# Fitting a minibinder to a THUMP domain

The site on this THUMP domain-containing protein from Cymbomonas tetramitiformis poses a mixed chemical problem. Hydrophobic side chains and glycines lie beside charged residues and exposed backbone, so a binder must cover the greasy surface while supplying partners for the polar groups it takes from water.

Target sequence, possibly one domain of the protein: MASLYLATTDGGFEEILSAEVAQQGGIVKEIRQGKVVFERGTANLSTLRKLKCAHAILAFVRFIENVPKDRAALEILEAALLDKEAWEPALLILQEWRPDLRGRLPTFRVTAHRRCSVRPKHQYSSIEISGFVGSALHETMRWPVRMENFDVEVQAWLLDCTATVAISLIYSCDAKLYTRDSAGR

Starting binder, 69 residues: DKEVEIAKEILEILEKIHTRLIKILLSDGFFGWKKLSKEELEKYDGIYDVLNDLMDKVSRFLKRKEDEE

This is the structural model for those sequences.
Amino acid sequence: MASLYLATTDGGFEEILSAEVAQQGGIVKEIRQGKVVFERGTANLSTLRKLKCAHAILAFVRFIENVPKDRAALEILEAALLDKEAWEPALLILQEWRPDLRGRLPTFRVTAHRRCSVRPKHQYSSIEISGFVGSALHETMRWPVRMENFDVEVQAWLLDCTATVAISLIYSCDAKLYTRDSAGR
Amino acid sequence: DKEVEIAKEILEILEKIHTRLIKILLSDGFFGWKKLSKEELEKYDGIYDVLNDLMDKVSRFLKRKEDEE
Repeated sequence: MASLYLATTDGGFEEILSAEVAQQGGIVKEIRQGKVVFERGTANLSTLRKLKCAHAILAFVRFIENVPKDRAALEILEAALLDKEAWEPALLILQEWRPDLRGRLPTFRVTAHRRCSVRPKHQYSSIEISGFVGSALHETMRWPVRMENFDVEVQAWLLDCTATVAISLIYSCDAKLYTRDSAGR
Repeated sequence: DKEVEIAKEILEILEKIHTRLIKILLSDGFFGWKKLSKEELEKYDGIYDVLNDLMDKVSRFLKRKEDEE
């Protein structure tokens, strides 16, 4: 599978972000609300780090479509992520941005975001999504979970019936803002 | 810049709270929440959602300030 980036932005700014990605040499593959998926193309990491229209840049894992509102969703999400081929392209991007992780398994934590704008309501919580996503990653890639002083943050969004999974490269990788001197006392 | 320094301090505090909450909800990594009542899970998940939104907002603010420089 191709190695893809995800850039996030505010709703309504996706076309501007896509244009900036293209201007920097990236190849836009898909646009969703607040999200742009792209191949690196000819862009270099320094220019991608400075995309002005992006809130965050991530290593894209996958979209998961047709996620139900009932609790069957949790195992559907887990099953979709028990797939080495979904994670390995994202790991290649991660190692490019984090050479210190080459040759070892990253420690990770999952943060889940859930929005239900169309009824019926989700019959499960964000923390339950986090657990099933984390379990799938651990089982598939053997990455150790760690709730603090972790190497990477995995992001999971669920907007109604579509999930997006990606690994943070910038604002979670800059956890020095969090872990400097005071972390984990 | 004073605004940036305050926002960094806020984010550090939020990360500590997030870590404490995750340890309650996930305990040994994935399914710690199964030990909670339905009422407790709903309450803590509500706090978790608000916390994540706030951390996102602070992170976005810091990114904008970095880009202005």

The binder has two helices joined by a loop. Every structure and binding verdict here comes from computation, not experiment. Each variant mutates the running best, initially the starting binder, and is compared with it.

## The two helices and their loop

The first variant pairs D49->R with R60->Y. Binder D49 forms a salt bridge with target R114 and a hydrogen bond with target S126, while binder R60 pairs with target D10 and rests on target H55. From what the model says, these mutations likely diminish binding. Y60 packs against target A54 and H55, but R49 puts a positive charge beside target R114. Repulsion is a plausible cause, though neither mutation is isolated.

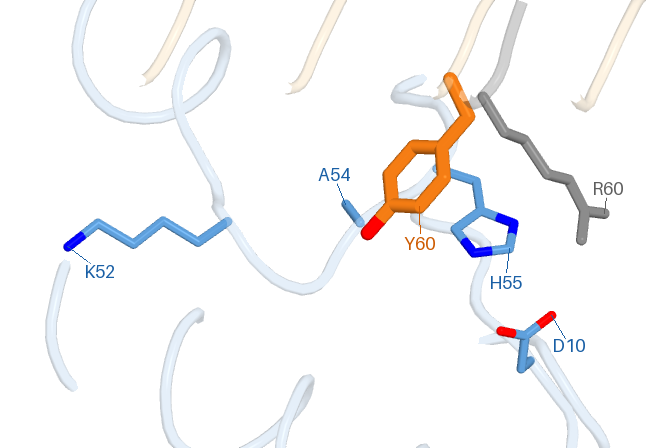
R60->Y near target D10, A54 and H55, with the old side chain gray, the new one orange and target residues blue. Throughout, dashed lines are the polar contacts of just the one model drawn; the text counts only contacts that most of the models share.

K16->V replaces a first-helix lysine that has no steady target contact. The predicted association is on par with the running best, which stays in place. Valine finds no partner either, probably explaining the indifference.

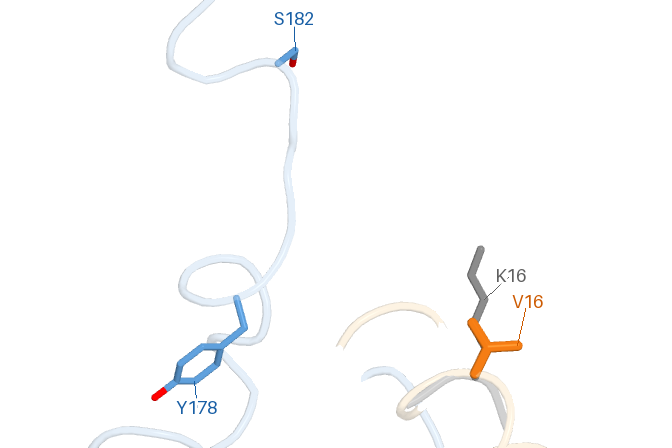
K16->V with target Y178 and S182.

Next come E15->V, I22->W, F30->Y and F31->W. On the first helix, E15 pairs with target R109, and I22 touches target R109 and M147. In the loop, F30 lies across target F108, G131, G134, S135, H138 and V145, and F31 covers target G131, F132 and S135. The short version: likely much worse binding. The binder shifts, the salt bridge disappears, and Y30 loses target F108, S135 and H138. Added bulk may disturb the fit, but no single mutation can be blamed.

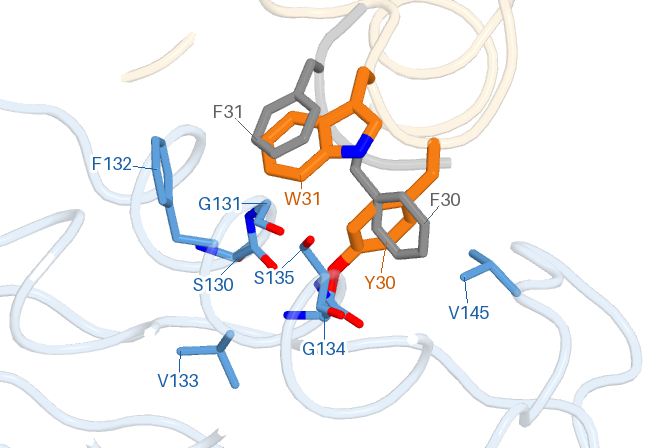
F30->Y and F31->W around target G131, F132, G134, S135 and V145.

L25->K changes a first-helix leucine that packs against target I127. According to the model, binding likely falls sharply. Lysine makes no steady contact, and the binder moves. A charged side chain probably cannot replace leucine against this hydrophobic surface.

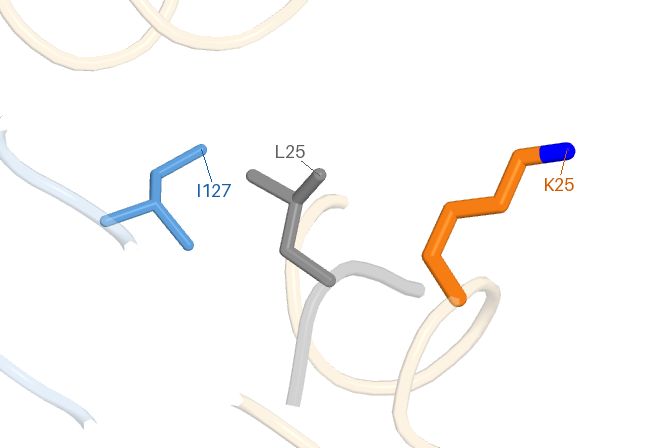
L25->K beside target I127.

Another variant combines K8->F, K23->Y, F30->R and D45->N. Binder K8 has no steady contact, K23 touches target M147 and pairs with target E148, and F30 occupies its broad patch. Second-helix D45 pairs with target R114 and hydrogen-bonds to the backbone of target S126 and I127. Predicted association is strongly disfavored relative to the running best. No reliable bound arrangement emerges, so new contacts cannot be read; removing salt bridges and an aromatic ring together may be too much.

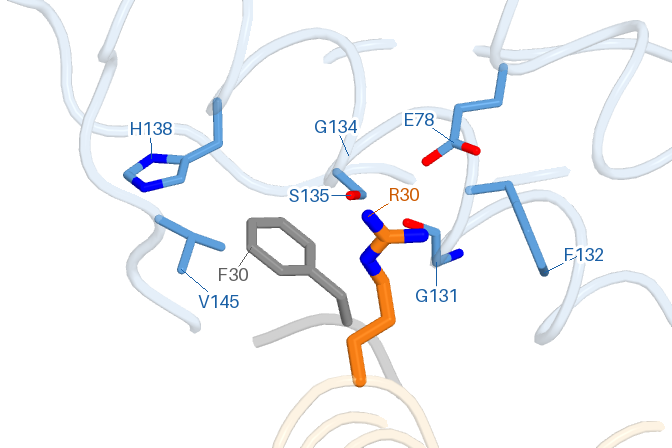
F30->R, overlaid on the earlier design's pose, near target G131, G134, H138 and V145.

## The loop against the target helix

F31->Y adds a hydroxyl to the ring covering target G131, F132 and S135. In short, binding is predicted to improve, and this becomes the running best. Y31 leaves target G131, keeps the other packing and hydrogen-bonds to target S135. A larger aromatic side chain with a polar group probably suits this partly polar surface.

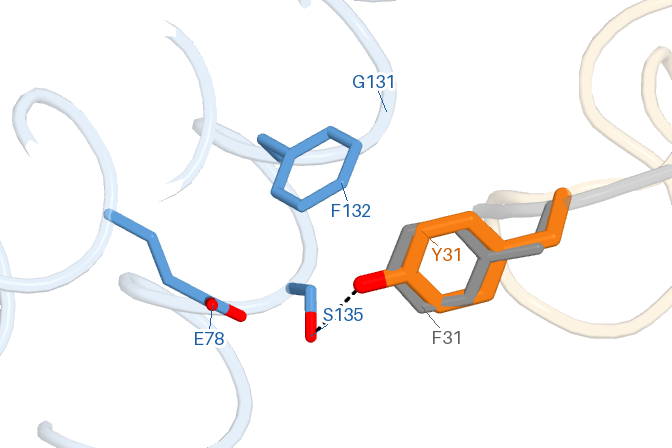
F31->Y among target E78, G131, F132 and S135.

F30->V shrinks the neighboring residue, which now touches target G131, G134, S135, H138 and V145. The model suggests that this diminishes binding. Valine reaches only target H138, and binder Y31 loses its hydrogen bond. Glycines leave room on a helix surface, which a broad ring probably fills better than a short branch.

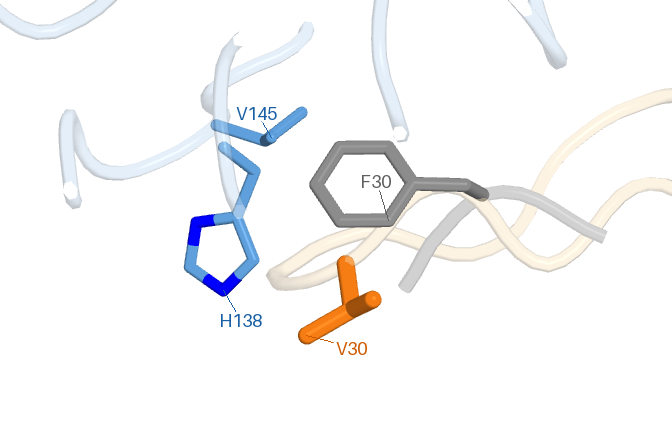
F30->V near target H138 and V145, with the old binder overlaid on the new pose.

F30->S and Y31->T together replace the ring over those glycines and the ring against target F132 and S135. For the binder carrying both, the computed association is less favorable than for the running best. The binder repositions, S30 has no steady partner, and T31 touches target H138. Small polar side chains apparently cover too little surface.

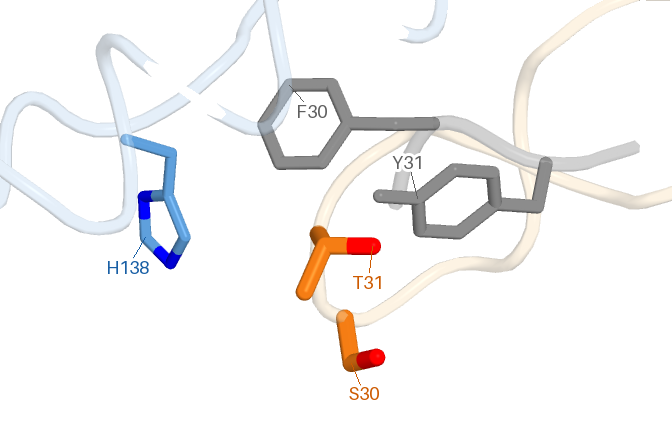
F30->S and Y31->T near target H138, with the old binder overlaid on the new pose.

## The second helix and the loop region

R60->S shortens the arginine that pairs with target D10 and packs against target H55. The short version is likely worse binding. Serine hydrogen-bonds to target H55 but retains neither original interaction, so it may simply be too small.

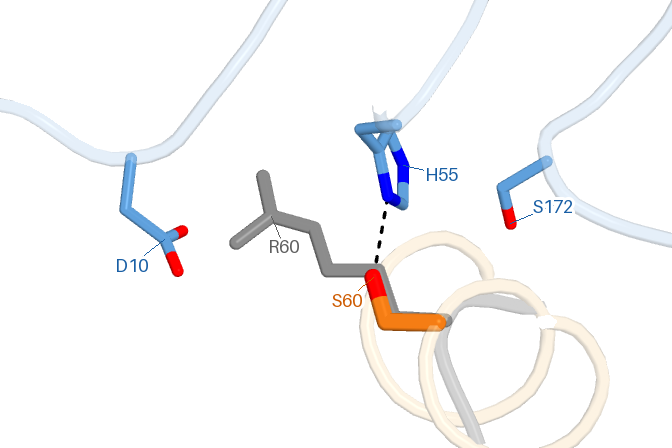
R60->S near target D10, H55 and S172.

F30->P again alters the ring spanning target G131 to V145. From what the model says, it likely weakens binding. Proline only grazes target G131 and V145, and binder Y31 loses target F132. Lost coverage is again the likely reason, perhaps compounded by a restricted backbone.

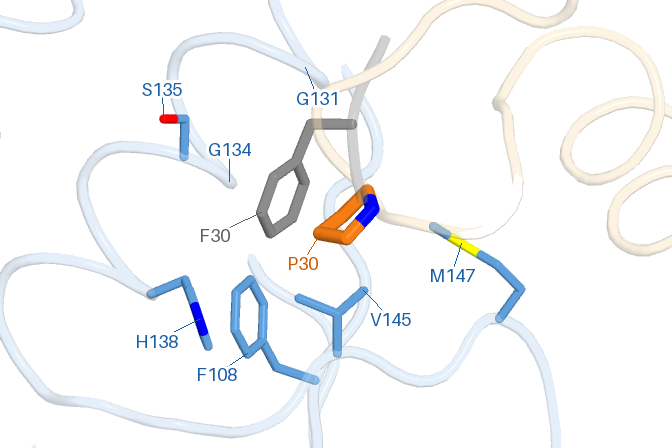
F30->P with target G131, G134, H138 and V145.

R60->Q removes the charge from the residue touching target D10 and H55. This binder's predicted association matches the running best, and the mutation is not kept. Glutamine loses the salt bridge but still packs against target H55. Comparison with serine suggests that this packing matters more than the charge.

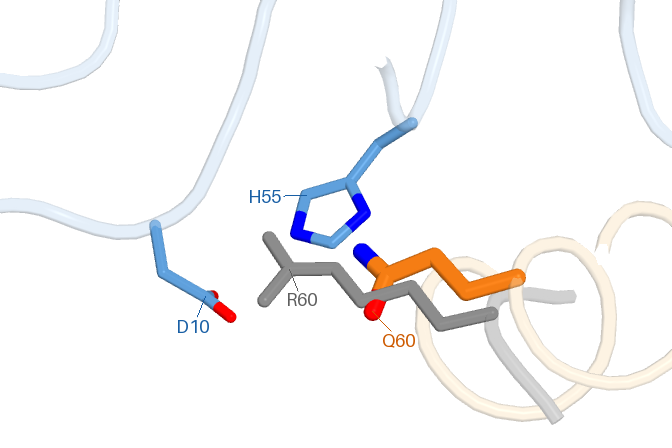
R60->Q beside target D10 and H55.

L26->F and W33->Y come together. In the running best, first-helix L26 touches target S130, and loop W33 touches target I127, E128 and F132. In brief, binding is likely better in the model, and both mutations are carried forward. F26 packs on target I127 and G131, while Y33 keeps target I127 and E128. The new ring may fill space over the glycine, though the mutations share the credit.

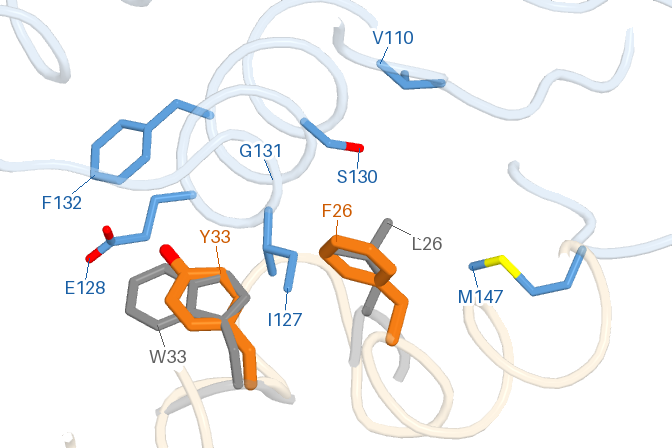
L26->F and W33->Y around target I127, E128, S130, G131 and F132.

## Across the binding face

E12->K reverses a first-helix charge that has no steady target partner. The model indicates no likely effect on binding, so E12 stays. Lysine also remains unpaired, which probably explains the tolerance.

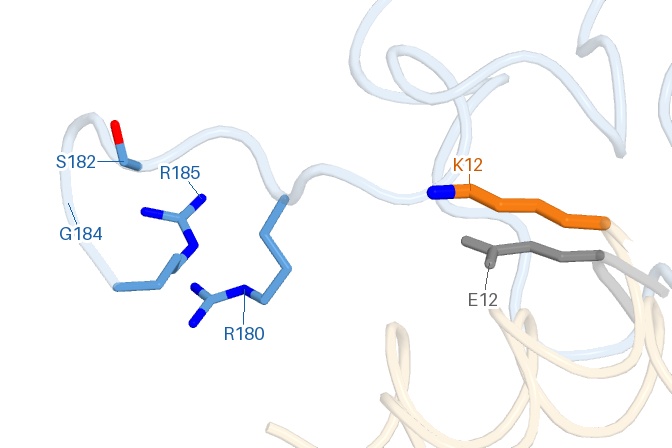
E12->K with target R180, S182 and R185.

R60->Q returns on the updated running best, where arginine still contacts target D10 and H55. The computed association is again on par. Glutamine keeps only the packing against target H55, further evidence that the salt bridge is dispensable. R60 is retained.

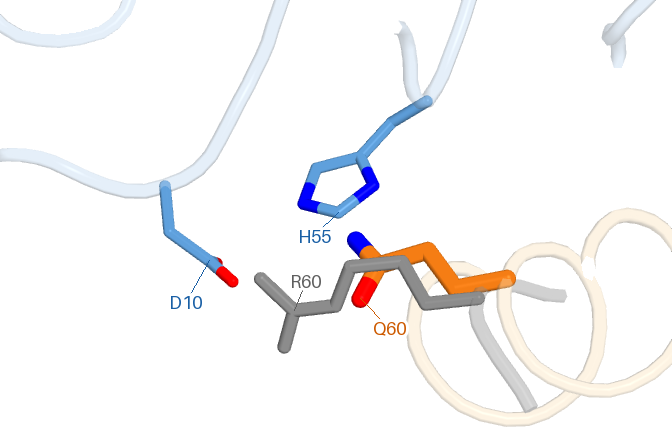
R60->Q with target D10 and H55.

Y31->W replaces a tyrosine that now hydrogen-bonds to target E78 and S135 and packs on target F132 and S135. The short version: likely no change in binding, so Y31 remains. Tryptophan loses the hydrogen bonds but adds contact with target G131. Broader packing may compensate, implying that the hydroxyl is not essential.

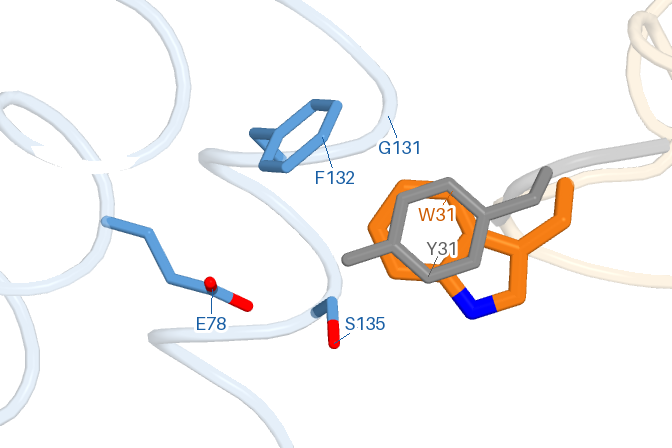
Y31->W among target E78, G131, F132 and S135.

H18->W, T19->I, R60->H and D67->N span both helices. Binder H18 and T19 hydrogen-bond to target R109, and H18 also touches target T111. Binder R60 contacts target D10 and H55, and D67 rests on target K52. From what the model says, the set likely enhances binding, and it becomes the running best. W18 packs on target T111, I19 on target E148 and H60 on target H55, while N67 adds a hydrogen bond to the backbone of target K52. Hydrophobic coverage and that bond may outweigh the lost polar contacts, but individual contributions are unresolved.

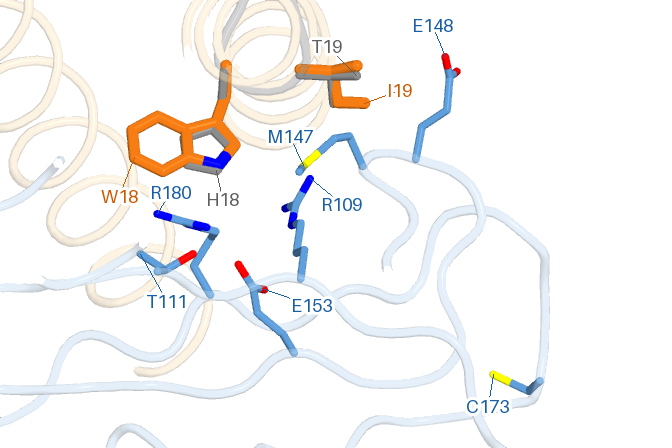
H18->W and T19->I near target R109, T111, M147 and E148.

F30->V, Y33->M, L41->Y and S59->W span the loop and second helix. Binder F30 covers its usual patch, Y33 and L41 both touch target I127 and E128, and S59 has no steady contact. Predicted association falls far below the running best. The binder shifts: V30 just brushes target V145, M33 keeps only target E128, Y41 keeps only target I127, and W59 meets target Y178. F30->V probably contributes, since it lowers predicted binding alone.

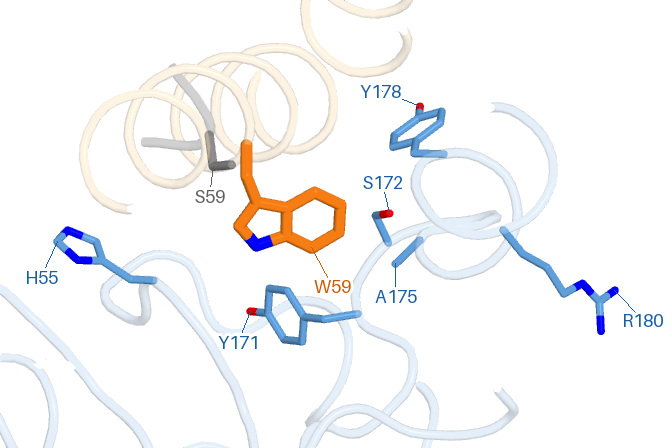
S59->W near target H55, Y171 and Y178.

## What this target wants from a binder

The best design carries H18->W, T19->I, L26->F, F31->Y, W33->Y, R60->H and D67->N. It has a confidently modelled interface and is predicted to bind far better than the start.

Final sequence: DKEVEIAKEILEILEKIWIRLIKILFSDGFYGYKKLSKEELEKYDGIYDVLNDLMDKVSHFLKRKENEE

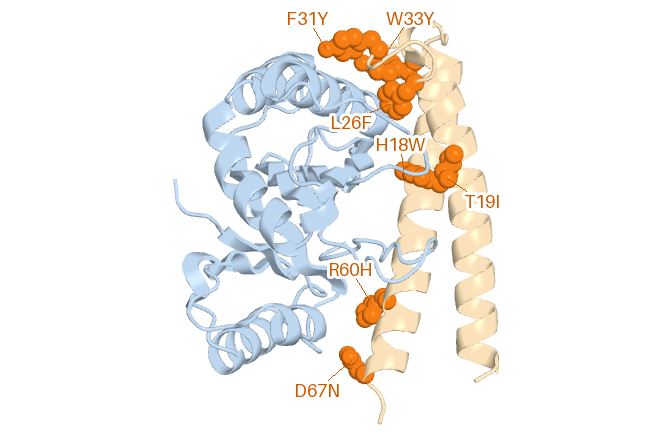
The final complex, with the target pale blue, the binder pale orange and side chains that differ from the start as orange spheres.

The predictions favor hydrophobic coverage of the target helix running from I127 to H138. Binder position 30 does best with phenylalanine over the glycines, position 31 with tyrosine or tryptophan, and position 25 with leucine against target I127. F26 with Y33 is favored as a pair, and W18, I19, H60 and N67 as a group.

Around this core, the favored designs keep binder D45 and D49 against target R114, E15 against target R109 and K23 against target E148, while binder Y48 and N52 hydrogen-bond to the target backbone. None of these is tested alone. Position 60 appears to need a side chain that packs on target H55, charged or not, whereas positions 12 and 16 tolerate the changes tried.

The predictions argue against small residues at binder position 30, lysine at 25, serine at 60 and, more tentatively, a positive charge facing target R114.